# Reading changes in an antibody Fv against an AtuA-like ferredoxin-fold protein

The target, an AtuA-like ferredoxin-fold domain-containing protein from Actinomycetota: MRKPLGTIAGARSGDKGGDANLGVWVRTPEQYEWLERTLTVEKLKELLPEAAEVTRYELKNLRALNFVLHGLLGEGVASSTRFDPQAKALGEWVRSREIDIPEALL

The starting antibody Fv: VH: EVQLVESGAEVKKPGSSVKVSCMASGGTSSNYAISWVRQAPGQGLEWMGGIDSKDGTTNYAQKFQGRVTITADASTSTVYMELSSLRSEDTAVYYCARELDFFIPGGRLIGLDVWGQGTTVTVSS VL: QSALTQPASLSGSPGQSITISCSGSSSDVGGLDFVSWYQQHPGKAPKLIIYDVSTRPSGVSDRLSGSKSGTTASLTISGLQAEDEADYYCSSSGSDRTLVFGGGTKLTVL

Computed backbone of the complex, before any changes:
Amino acid sequence: MRKPLGTIAGARSGDKGGDANLGVWVRTPEQYEWLERTLTVEKLKELLPEAAEVTRYELKNLRALNFVLHGLLGEGVASSTRFDPQAKALGEWVRSREIDIPEALL
Amino acid sequence: EVQLVESGAEVKKPGSSVKVSCMASGGTSSNYAISWVRQAPGQGLEWMGGIDSKDGTTNYAQKFQGRVTITADASTSTVYMELSSLRSEDTAVYYCARELDFFIPGGRLIGLDVWGQGTTVTVSS
Amino acid sequence: QSALTQPASLSGSPGQSITISCSGSSSDVGGLDFVSWYQQHPGKAPKLIIYDVSTRPSGVSDRLSGSKSGTTASLTISGLQAEDEADYYCSSSGSDRTLVFGGGTKLTVL
């Protein structure tokens, strides 16, 4: 079913140097297996095209993913204007993205 | 790239205190969590405690509770560890290390990914 | 006394595989749900090589792998090389955000 990711997922974001950090978590192991397969680095780049270099950390025991979006807040450092200066909006923006969620996980 | 640079070696007398500094460089984030780990000569690693630089929340290993104080100065990106009532057994290398800082609430300390070079503290009469 | 038990020393020959064990002795820390592993060469700071039981940080060789069964975590190093000669520490965190290290294992490559 097409639903916002936030229907089943929490998210939090902020800055870390010139990078943005984005945590995404779910409540059940079944939701995590789906999340891990679905919210890939490639999928995140589709949702946020300005994210050129992304590293994903899998935290299975916390049923969570953490993404580091390298250089996002520094915009190439040498010529930068700051994008989203709070980076805090990134987590809520990701939660608002509509995605096909298996009905069994709702 | 974040690097952690610690203060220089110290020689101390028993009963005194030592304060080791750990300065983060190469980053601008205010969200560092820093642990302190020591290693006596020929011995293993021993976690002492840590601080979240965002809100100053500290946590200490039970063995060091009451003797260790960890503080942060966000204006200089520096964390301090002070160990009081020094004994000869406190002779060790003292490391600061950055905690893996994931934006996931209620998490445990997952690991220590960036380490300072270590500060040798020698306690002798 | 560490709450996490490791063998004091192990040795292996170049090209072989070796497994370093880490066993817990308490239910919170000894559950080993959040194990990390560190490699330390003489005179150097430790280096994180495994976190969350089995995840390698960027830049860590895929010859190193982590696993867990029950209250025992394992670090396996395949295709042993001279550079693998080091001290290895496991670590586990408690729900109270404390950290405990194992006693360490000296690995010799003969």

Numbering runs sequentially along each chain. Antibody residues are marked VH or VL, and all others belong to the target. Every structure and binding outcome here comes from computation, and none has been observed experimentally.

The site spans strands bearing R12 to K16, N21, G23, W25, Y57 to L59 and N66, together with a helical stretch from K60 to L62. CDR-H3 lies against the strands, while VL meets L59 and the helix. The starting design is the current lead as we begin.

## VH F102L/VL F34N

What happens if a CDR-H3 phenylalanine becomes leucine and a CDR-L1 phenylalanine becomes asparagine?

Prediction: The pair is predicted to weaken binding. In the current lead, VH F102 rests against Y57, L59 and N66, and VL F34 against L62. The mutant cannot be placed reliably on the target, so its contacts are unknown. Losing aromatic surface is a plausible cause, but this mutant cannot separate the changes. Neither is kept.

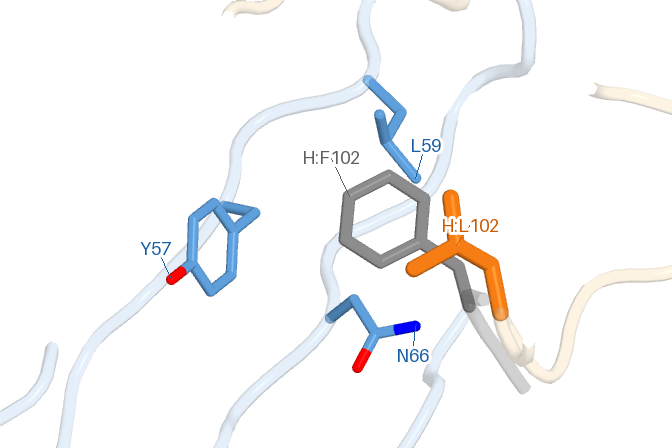
VH F102L near Y57, L59 and N66, with the old side chain gray, the new one orange and target residues blue. The close-ups each come from a single predicted structure, whose polar contacts are dashed; the discussion ignores those that don't recur across predictions.

## VL R97E

Does reversing a charge in CDR-L3 matter?

Prediction: Binding is predicted to stay about the same. Neither arginine nor glutamate keeps a lasting contact with the target, so the charge apparently has little to act on. The current lead stands.

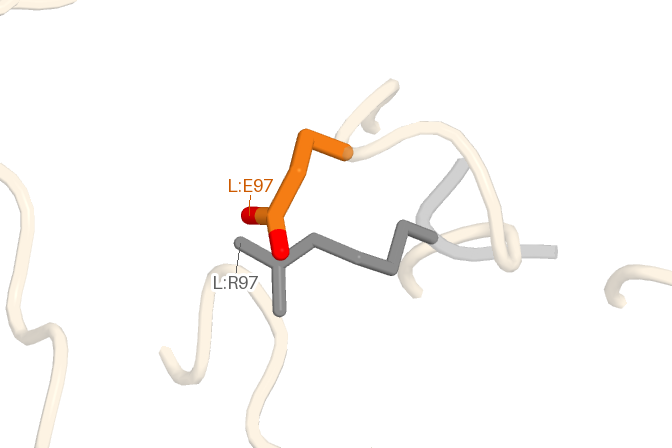
VL R97E, with no target residue near enough to draw.

## VH F103Y

What does an added hydroxyl do on this CDR-H3 ring?

Prediction: No appreciable shift in binding is predicted. Both rings lie against R12, S13, G14 and N21, and both residues hydrogen-bond to N66 through their backbone. Tyrosine adds a hydrogen bond to the D15 backbone, which may merely replace bonds to water. Phenylalanine stays.

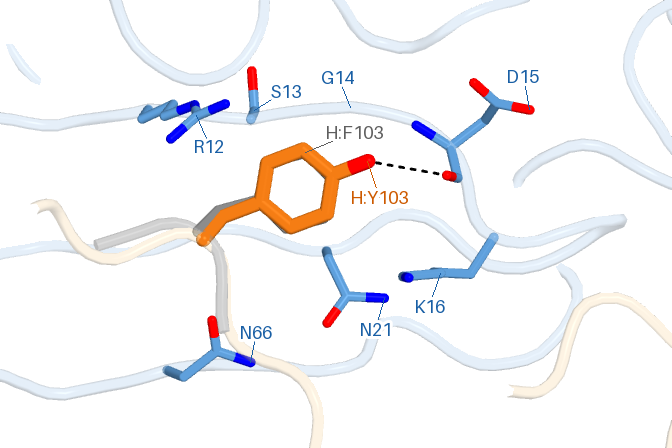
VH F103Y among R12, S13, G14, D15, K16, N21 and N66.

## VH F103T/VL D52E

Suppose that ring becomes threonine while a CDR-L2 aspartate grows by one carbon?

Prediction: This is predicted to weaken binding greatly. VH F103 had covered the strand surface around G14, while VL D52 had touched L59 and hydrogen-bonded to N61 and the K60 backbone. The mutant has no dependable pose. Threonine may cover too little, glutamate may overreach, or both. The pair is dropped.

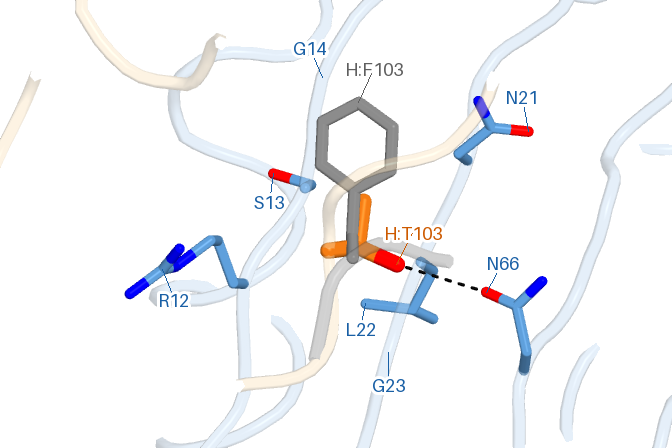
VH F103T beside R12, S13, G14, N21, L22, G23 and N66.

## VL T55E

How does an extra acid in CDR-L2 fare?

Prediction: Computed binding is essentially unchanged. Threonine only grazes E58. Glutamate presses against it and hydrogen-bonds to the K60 backbone, but also brings two negative charges together, so gain and penalty may cancel. Elsewhere, VH T28 meets H70 and VH K54 meets D15. The change is not adopted.

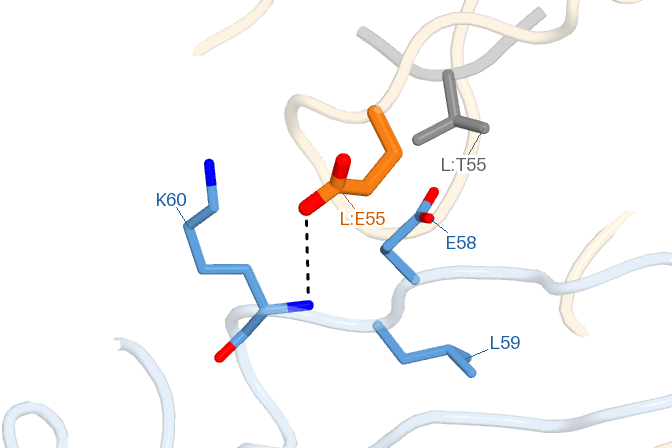
VL T55E near E58, L59 and K60.

## VL D52R

What if the CDR-L2 aspartate becomes arginine?

Prediction: A large weakening of binding is predicted, and no reliable pose emerges. Aspartate's short carboxylate can accept hydrogen bonds at K60 and N61, whereas arginine is long, positive and a donor. This spot likely needs a compact acceptor, which would also fit the result for the mutant containing VL D52E. Aspartate stays.

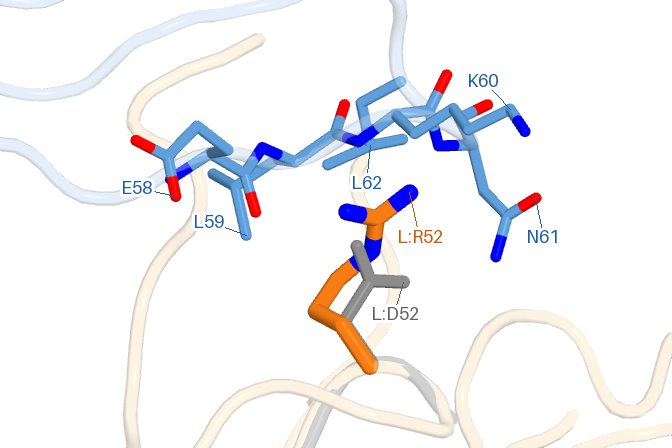
VL D52R overlaid on the earlier design's pose, beside E58, L59, K60, N61 and L62.

## VH I110D

What follows from trading a CDR-H3 isoleucine for aspartate?

Prediction: The change is predicted to weaken binding sharply. Isoleucine only brushes L59 and L62, and the mutant's placement is too uncertain to read. A charge beside two leucines may be costly to strip of water, or isoleucine may support the loop's shape. The current lead is retained.

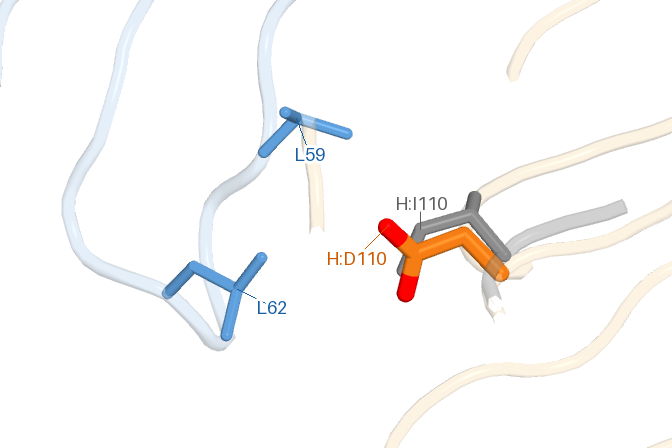
VH I110D overlaid on the earlier design's pose, near L59 and L62.

## VH S29Y/VL R97E

What comes of pairing a CDR-H1 tyrosine with the CDR-L3 charge reversal?

Prediction: Together they are predicted to strengthen binding. VH S29 skims K16 and G17, while tyrosine skims G18 and E75. VL 97 still has no lasting partner. Elsewhere, VH N31 settles against K16 and VL V53 against N61, suggesting an indirect improvement in fit. VL R97E alone made little difference, but tyrosine is never tested alone and may depend on it. Both enter the current lead.

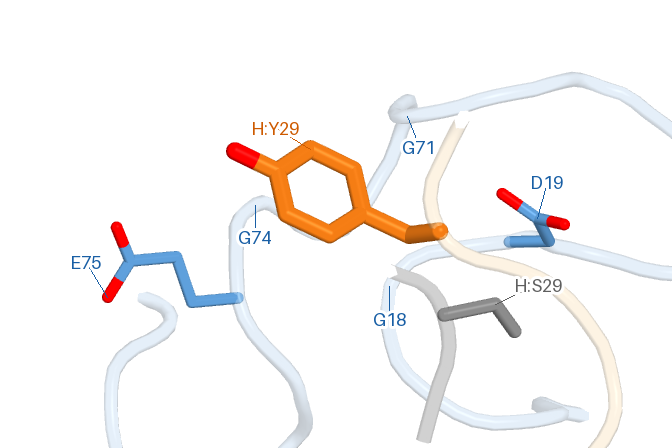
VH S29Y, with the old binder overlaid on the new pose, near G18, D19, G71, G74 and E75.

## VH G111L

What happens when a CDR-H3 glycine gains a leucine side chain?

Prediction: Stronger binding is predicted. Neither residue steadily touches the target, but the pose shifts. VH N31 moves from K16 to G17, VL Y51 regains contact with L59, and VH I104 draws away from G23 and W25. These exchanges do not clearly explain the gain, though leucine may restrict a flexible loop. The change is carried forward.

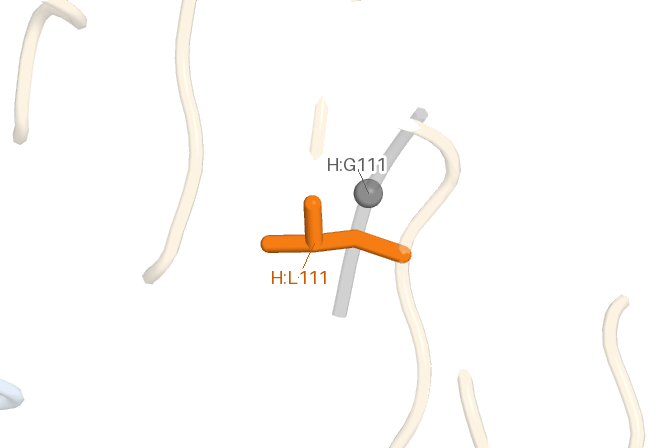
VH G111L, with no target residue within drawing distance.

## VH F103Y again

How does tyrosine fare in the present background?

Prediction: Modelled binding remains about level. Either ring covers R12, S13, G14 and N21, with the backbone bond to N66 intact. This time the hydroxyl makes no bond to D15, so the current lead keeps phenylalanine with little to choose between them.

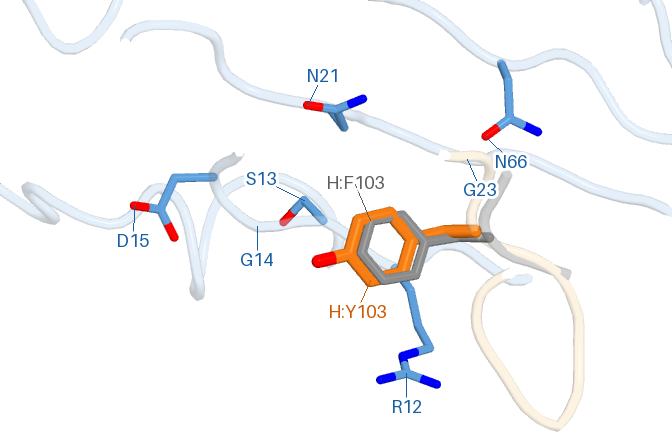
VH F103Y with R12, S13, G14, D15, N21, G23 and N66.

## VH D101M

What does methionine do in place of this CDR-H3 aspartate?

Prediction: It is predicted to strengthen binding. Aspartate, which lay against K16 at the start, now only grazes N21. Methionine nestles against both and hydrogen-bonds to N21 through its backbone. A flexible nonpolar chain probably suits the hydrocarbon stem of the lysine. The gain comes despite VH R108 approaching the similarly charged R12. This mutant becomes the current lead.

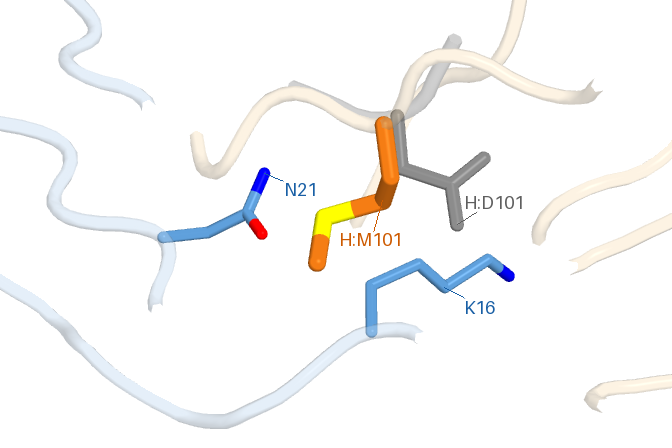
VH D101M beside K16 and N21.

## VH F102L

What does this leucine do as a single change?

Prediction: Binding is predicted to weaken substantially. Leucine reaches the same Y57, L59 and N66, and VH I104 gains contact with L62. However, VH M101 loses its packing against N21, and a salt bridge that VL E97 now makes with K16 in the current lead breaks. The broad ring may both fill this patch and position its neighbours, consistent with the earlier paired mutant. Phenylalanine stays.

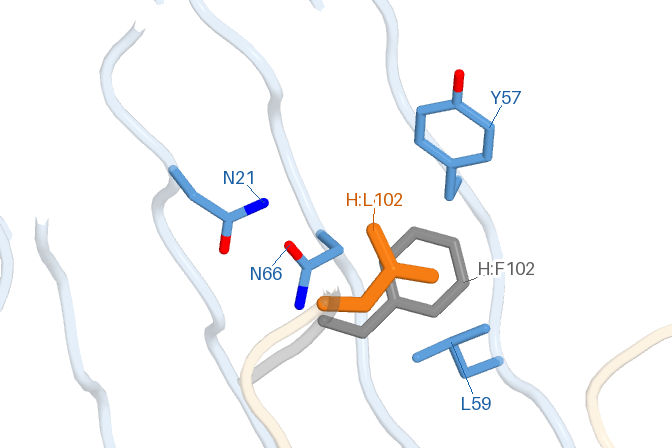
VH F102L near N21, Y57, L59 and N66.

## VH F103I/VL D28I

What about isoleucines at these CDR-H3 and CDR-L1 positions?

Prediction: The pair leaves predicted binding roughly where it was. VH I103 gives up G14 but keeps R12, S13, N21 and the backbone bond to N66. VL 28 has no steady partner either way. The backbones of VH I104 and VH P105 bond to R12, and VH R108 leaves R12 for the D15 backbone, while VL F34 loses L62. These shifts may offset one another. Neither change is kept.

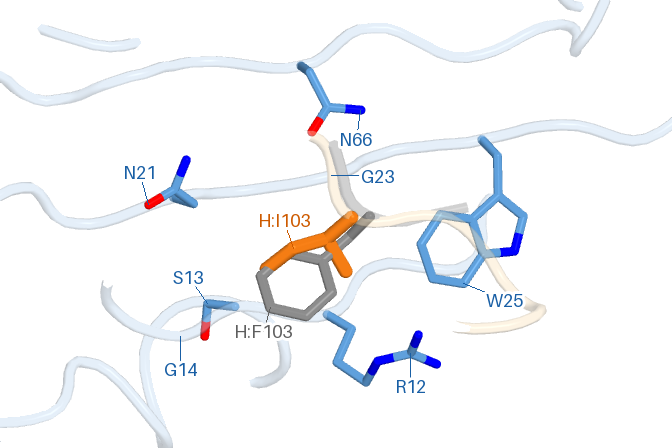
VH F103I among R12, S13, G14, N21, G23, W25 and N66.

## VH F103Y beside VH M101

Does a nearby methionine alter the response to tyrosine?

Prediction: Once more, binding is computed to be much the same. Contacts with R12, S13, G14, N21 and N66 persist, suggesting that the shared ring and backbone do the work. The current lead is unchanged.

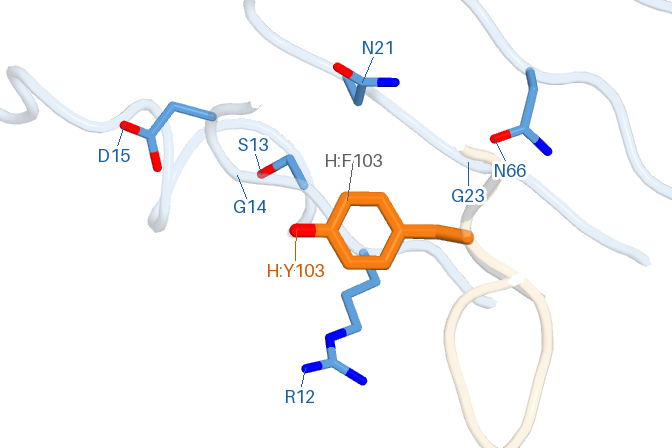
VH F103Y alongside R12, S13, G14, D15, N21, G23 and N66.

## VH L100H/VH I104L

What if one CDR-H3 residue turns polar and another changes its branching?

Prediction: The combination is predicted to weaken binding severely. At VH 100, packing against Y57 gives way to a hydrogen bond. At VH 104, light touches on W25, L59 and L62 become firmer packing on L59 and a backbone bond to R12.

Elsewhere, VH Y29 bonds to E53, and VH D52 meets K16 while nearing the like charge of D15. Lost are the packing of VH M101 on N21, the VH F103 backbone bond to N66 and the VL E97 salt bridge with K16. The loop probably sits less well, though neither change can be singled out. Both are dropped.

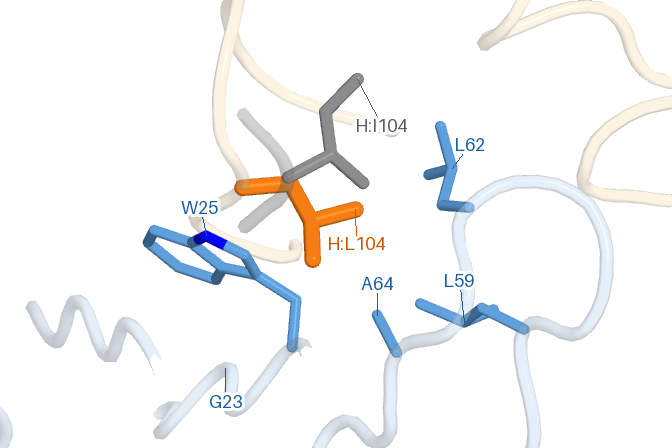
VH I104L near G23, W25, L59, L62 and A64.

## The resulting design

The best design carries VH S29Y/VH D101M/VH G111L/VL R97E. It has a confidently modelled interface and is predicted to bind far more strongly than the start.

Its sequence: VH: EVQLVESGAEVKKPGSSVKVSCMASGGTYSNYAISWVRQAPGQGLEWMGGIDSKDGTTNYAQKFQGRVTITADASTSTVYMELSSLRSEDTAVYYCARELMFFIPGGRLILLDVWGQGTTVTVSS VL: QSALTQPASLSGSPGQSITISCSGSSSDVGGLDFVSWYQQHPGKAPKLIIYDVSTRPSGVSDRLSGSKSGTTASLTISGLQAEDEADYYCSSSGSDETLVFGGGTKLTVL

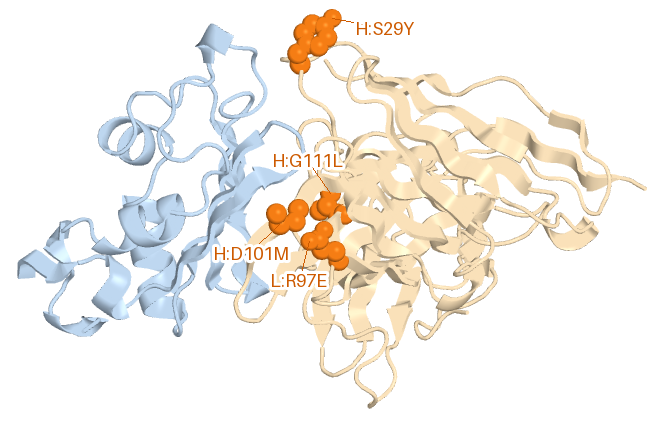
The whole final complex, with the target pale blue, the binder pale orange and side chains that differ from the start as orange spheres.

## What does this target want from a binder?

The predictions favor a largely nonpolar CDR-H3 across the strands: VH L100 on Y57, flexible VH M101 on K16 and N21, aromatic VH F102 on Y57, L59 and N66, and VH P105 on W25. VH 103 appears to need a sizeable hydrophobic side chain and its backbone bond to N66. Phenylalanine and tyrosine serve equally, and isoleucine is tolerated in the pair tested.

Around the helix, they favor compact VL D52 bonding to K60 and N61, flanked by VL Y51 on L59 and VL F34 on L62. Across the site, VH E99 and VL E97 form salt bridges with K16, as VH K54 does with D15, although none is shown to help by itself.

They argue against leucine at VH 102, arginine at VL 52 and aspartate at VH 110, and, with blame unresolved, against VH F103T/VL D52E and VH L100H/VH I104L. An extra hydrogen bond does not guarantee a predicted gain, while a residue with little or no target contact, such as VH I110 or VH L111, can still matter.